Scientist: The target is an antibiotic biosynthesis monooxygenase from Roseobacteraceae, possibly just one domain, and the binder is an antibody Fv.

Target sequence: MAVLVIAELKTAYERRDTLLEFVQTLAAHSRAEPGCLSYRPMLDVDQAGTIVIVEKWQSAAALEAHGQTAHMADFKAELGGVEVSIETFDIANPS

Starting binder: VH: QVQLQESGPGLVKPSETLSLTCSISGVSVSSLLWSWIRQSPGKGLEWIGYITRSRRTFYNPSLKSRLTISVDTSKNQFSLKITSVTAADTAVYYCASPSPGTGDGFAYWGQGTPVTVSS VL: EIVLTQSPATLSVSPGGRASLSCRASQSIYIDLSWYQQKPGQAPRLVIYGTSNRATDISPRFSGSRSGTDFNLTISRMQSGDFAVYFCQQFLVAPLTFGQGTKLEIK

Where does it sit?

Colleague: With each chain numbered sequentially, the heavy CDRs gather around target residues D74 to G80, at the end of a helix. The light CDRs cover L63, E64, K76 and the strand carrying V84 and T88. All structures and outcomes here are computed, with no lab measurement behind them.

Scientist: Heavy Y50 rests on target A77 and hydrogen-bonds to its backbone. Heavy Y50F would impair predicted recognition. True?

Colleague: True, predicted recognition suffers. F50 still meets A77, but the hydrogen bond goes, and heavy T52 loses target A77 and E78. The hydroxyl probably positions this loop.

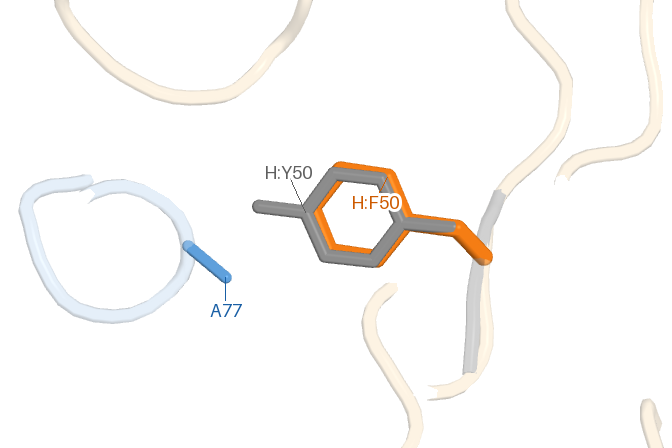
Heavy Y50F beside target A77, with the old side chain gray, the new one orange and the target blue. Here and below, any dashes link polar atoms that lie close in one sampled model; the text follows the consensus of the predictions, so the two can differ.

Scientist: Light Y30 lies against target L63 and T88. Does light Y30R give firmer predicted binding than the parent sequence?

Colleague: Yes, firmer, so it carries forward. R30 meets target I86, while light I31 gains target G67 and Q68, and the light G50 backbone bonds to Q68. No salt bridge appears, so the gain may come from the loops settling differently.

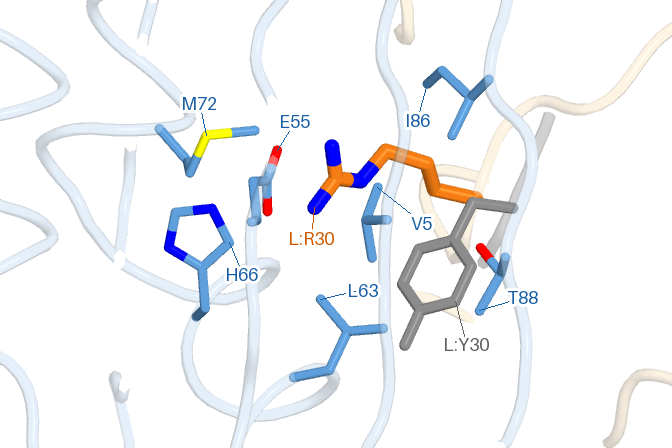
Light Y30R near target L63, I86 and T88.

Scientist: Light N53 hydrogen-bonds to target Q68. Is the binder improved by light N53L?

Colleague: It appears not; predicted binding is far worse, with no reliable placement on the target. Leucine cannot replace the amide's hydrogen bond, which may be why.

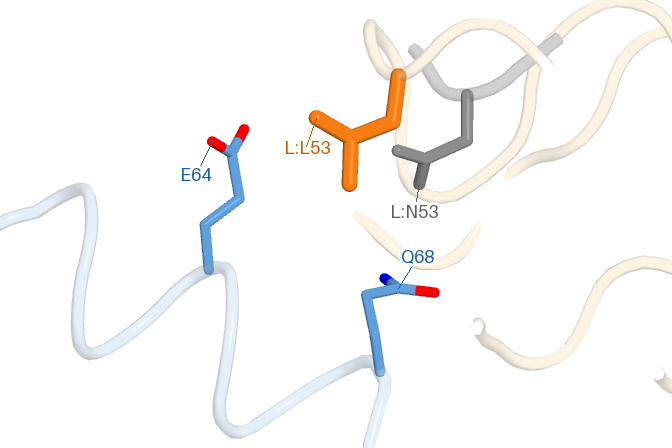
Light N53L near target E64 and Q68.

Scientist: Heavy L33 grazes target A77. Light F91 contacts A77 and bonds to target K76 through its backbone. Should heavy L33V + light F91I bind worse?

Colleague: Yes, far worse in the prediction, and the docking becomes uncertain. Two smaller, β-branched residues may fit poorly around A77, but neither can be blamed individually.

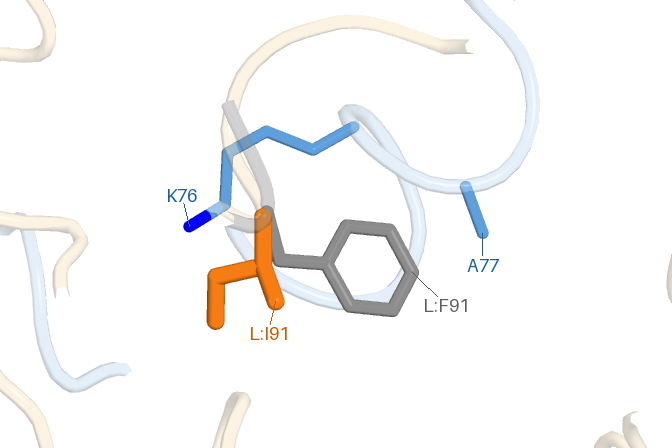
Light F91I near target K76 and A77.

Scientist: Light R30 touches target I86. Assume light R30F is introduced. Is binding predicted to drop?

Colleague: No, it's predicted to rise, and F30 joins the parent sequence. The ring contacts target L63, and light S28 bonds to the target I86 backbone, though light F91 loses its backbone bond and A77 contact. A nonpolar ring plausibly suits this greasy patch better than tyrosine or arginine.

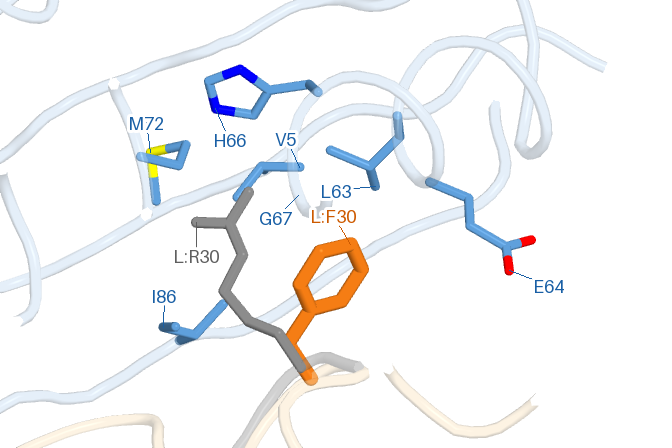
Light R30F near target L63 and I86.

Scientist: Light F30 sits on target L63, and light L92 on target V84. Tell me whether light F30I + L92I affects binding.

Colleague: It seems to: predicted binding weakens sharply. I30 touches L63 and I86, I92 shifts to I86, and light I31 loses target G67. Both positions stay hydrophobic, so shape probably matters, though their effects are inseparable here.

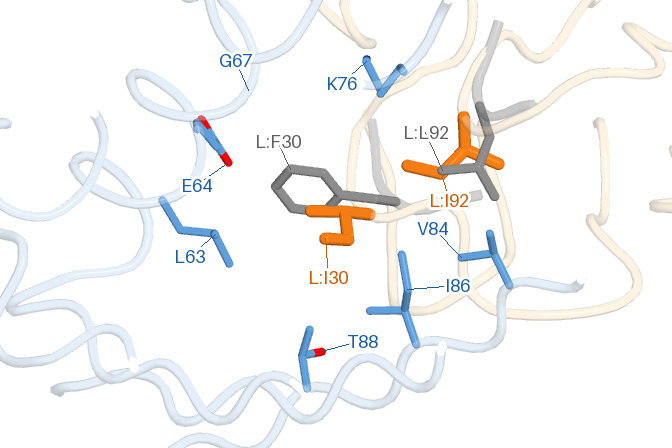
Light F30I + L92I near target L63, V84 and I86.

Scientist: Heavy R56 forms a salt bridge with target E78, close to the like-charged target R15. Heavy R56K would impair predicted recognition. True?

Colleague: True, it is predicted to be impaired. K56 only brushes E78. Arginine's reach and broad guanidinium group seem to supply something that charge alone doesn't.

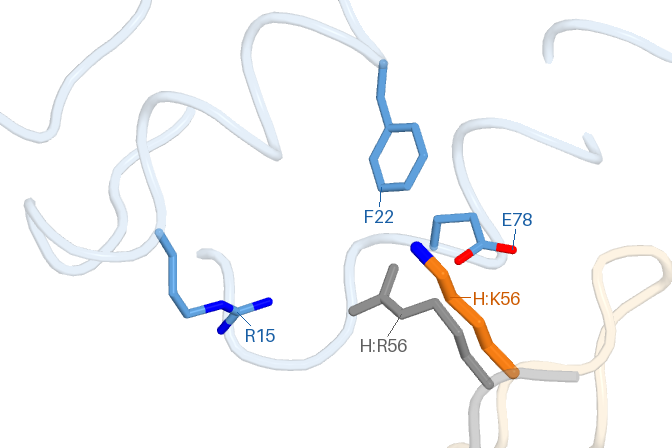
Heavy R56K near target R15 and E78.

Scientist: Light framework residue Y49 skims target Q68, and light L92 contacts target V84. Does light Y49E + L92I bind more firmly?

Colleague: No, less firmly, as modelled. E49 finds no lasting partner, I92 only grazes target K76, L79 and I86, and heavy D104 loses target A73. Both variants containing L92I lose ground, which casts suspicion on it without isolating it.

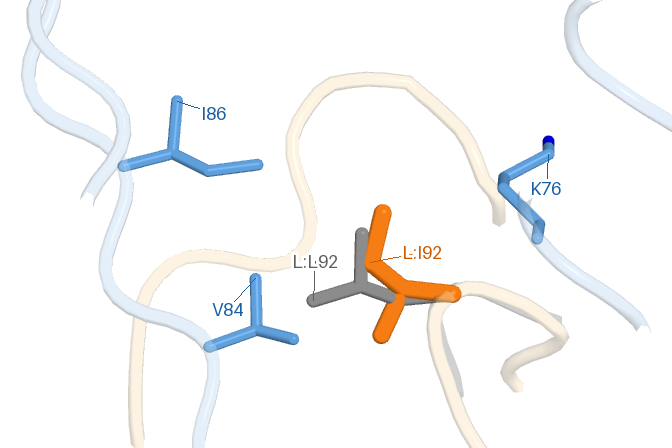
Light L92I near target K76, V84 and I86.

Scientist: Heavy T52 fits against target A77 and E78, hydrogen-bonding to E78. Is the binder improved by heavy T52K?

Colleague: It appears not; predicted binding falls steeply, and no convincing complex emerges. Despite the nearby acid, lysine is probably too long to reproduce threonine's close fit and hydrogen bond.

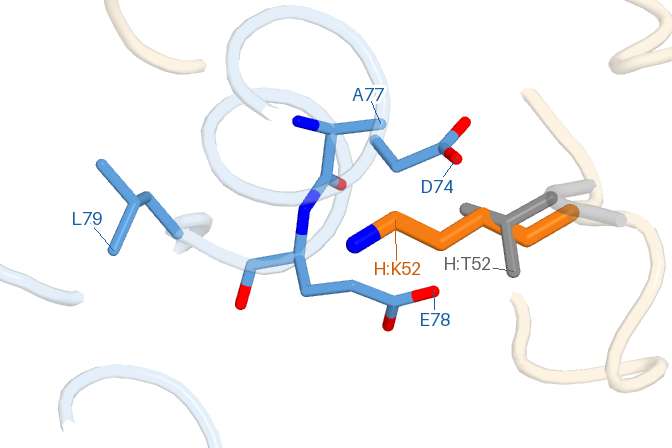
Heavy T52K near target A77 and E78.

Scientist: Light I31 contacts target E64, G67 and Q68. Should the light I31E variant bind worse than the parent sequence?

Colleague: Yes, it's expected to be much worse, with no dependable binding mode. A carboxylate beside E64 likely brings repulsion while removing a nonpolar contact.

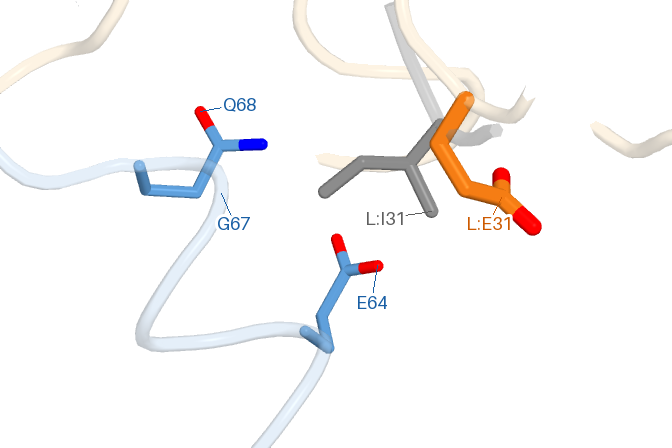
Light I31E near target E64, G67 and Q68.

Scientist: Heavy L33 makes only glancing contact with target A77. With heavy L33Y, is binding predicted to drop?

Colleague: Yes, predicted to drop a long way. Y33 does reach A77, but light I31 loses target G67 and Q68. The added bulk may shift the whole Fv, so a local gain costs contact elsewhere.

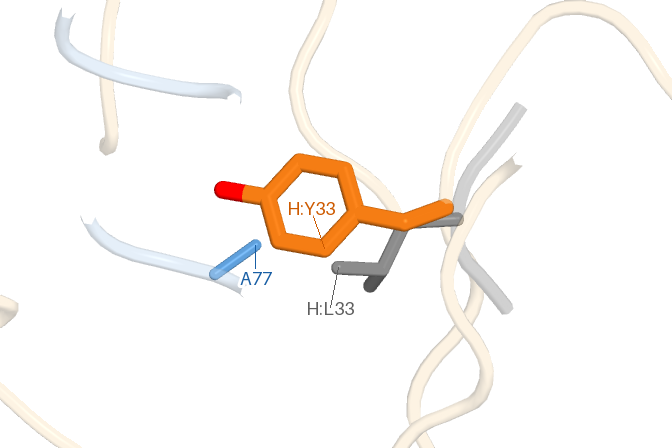
Heavy L33Y beside target A77.

Scientist: Heavy S54 hydrogen-bonds to target E78. Tell me whether heavy S54Y affects binding.

Colleague: It doesn't appear to; predicted binding is about level, and the parent sequence stays. Y54 lies against target F22 and E78, but light Q27, S28 and L92 lose their hold on the target's V84 and I86. The changes may cancel.

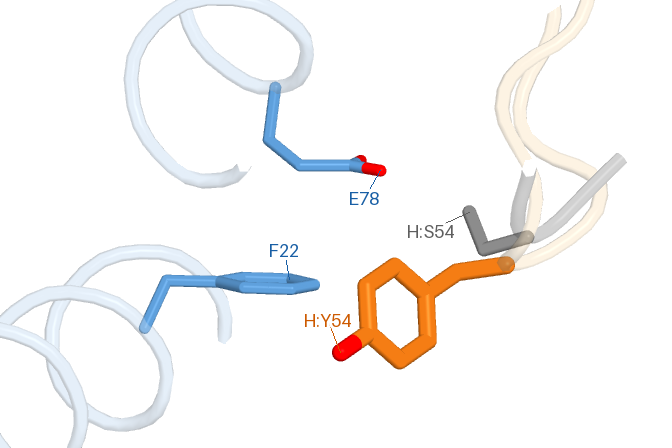
Heavy S54Y near target F22 and E78.

Scientist: Heavy F58 covers target E78 and G80, while light F91 now just grazes target K76. Heavy F58L + light F91D would impair predicted recognition. True?

Colleague: True, severely; the predicted placement is no longer trustworthy. Losing the ring over G80 or partly burying an aspartate could each explain it.

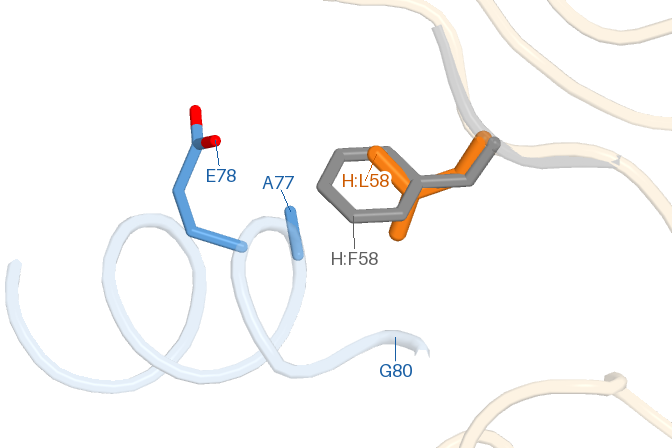
Heavy F58L near target A77, E78 and G80.

Scientist: Does heavy F58R alone, replacing that ring on E78 and G80, give a firmer hold?

Colleague: No, a far weaker one is predicted, again without a credible docking. Glycine leaves the backbone exposed, and a flat ring probably covers it better than a flexible, charged chain.

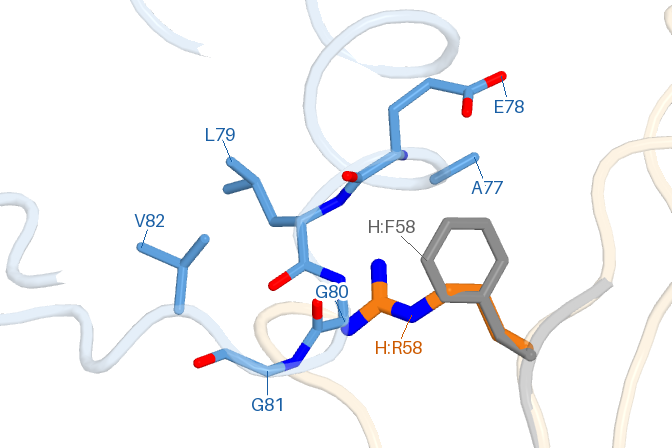
Heavy F58R near target E78, G80 and G81.

Scientist: Back to heavy T52, with its A77 contact and bond to E78. Is the binder improved by heavy T52V?

Colleague: It appears not; predicted binding worsens greatly. V52 hardly reaches A77 and loses E78. Light F30 gains target I86, but heavy D104 and light I31 shed contacts. Valine nearly matches threonine's shape, so the hydroxyl looks decisive.

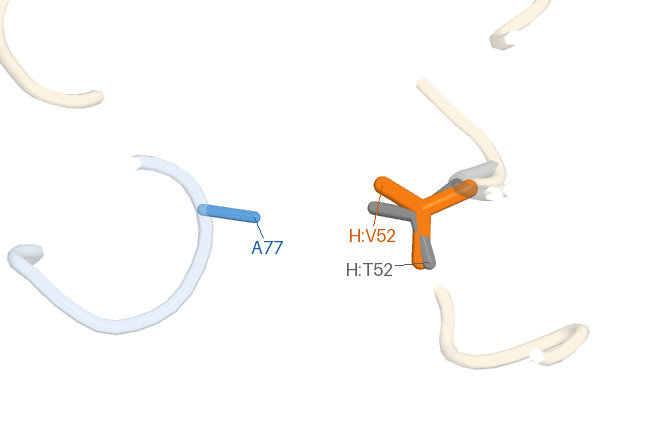
Heavy T52V beside target A77.

Scientist: Heavy S54 bonds to target E78, and light I31 touches target E64, G67 and Q68. Should heavy S54L + light I31L bind worse?

Colleague: No, it's predicted to bind better, and both substitutions are kept. L54 contacts target F22 and E78, L31 retains only E64, and heavy D104 loses target A73. Leucine may reach F22 without the disturbance seen with tyrosine, but neither substitution can take sole credit.

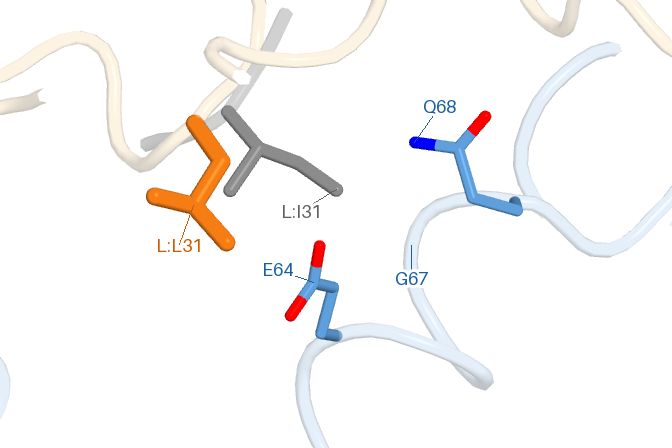
Light I31L near target E64, G67 and Q68.

Scientist: Which design is best overall?

Colleague: That one, which is the start plus heavy S54L + light Y30F + light I31L. It is predicted to bind far better than the start, with a confidently modelled interface.

Final binder: VH: QVQLQESGPGLVKPSETLSLTCSISGVSVSSLLWSWIRQSPGKGLEWIGYITRLRRTFYNPSLKSRLTISVDTSKNQFSLKITSVTAADTAVYYCASPSPGTGDGFAYWGQGTPVTVSS VL: EIVLTQSPATLSVSPGGRASLSCRASQSIFLDLSWYQQKPGQAPRLVIYGTSNRATDISPRFSGSRSGTDFNLTISRMQSGDFAVYFCQQFLVAPLTFGQGTKLEIK

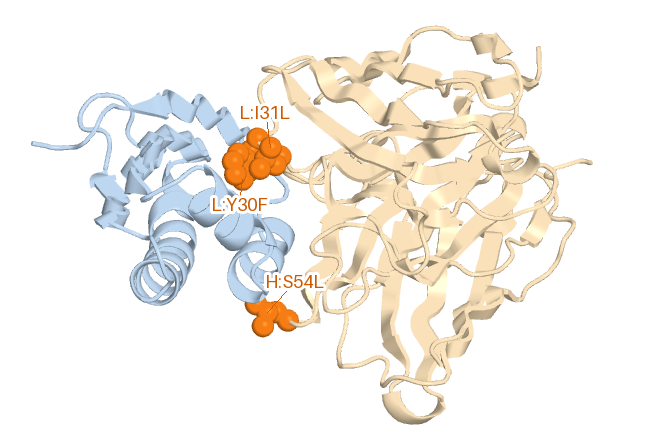
The final complex, with the target pale blue, the binder pale orange and side chains that differ from the start as orange spheres.

Scientist: So what does this target want from a binder?

Colleague: The predictions favor a precise grip on target A77 to G80: hydroxyls at heavy Y50 and T52, arginine at heavy 56 and an aromatic ring at heavy 58. Salt bridges from heavy R53 to target D74, and from heavy D104 and light D32 to target K76, persist in the final model, though no variant tests them.

Around that core, they favor phenylalanine at light 30 against target L63, a polar amide at light 53, and leucines together at heavy 54 and light 31. Light F91 and L92 seem best retained, although they change only in paired variants. The predictions argue against an acid facing target E64, extra bulk at heavy 33, and long positive side chains at heavy 52 or 58. Even conservative swaps fare poorly when they remove a hydrogen bond or salt bridge to target A77 or E78 from heavy 50, 52 or 56.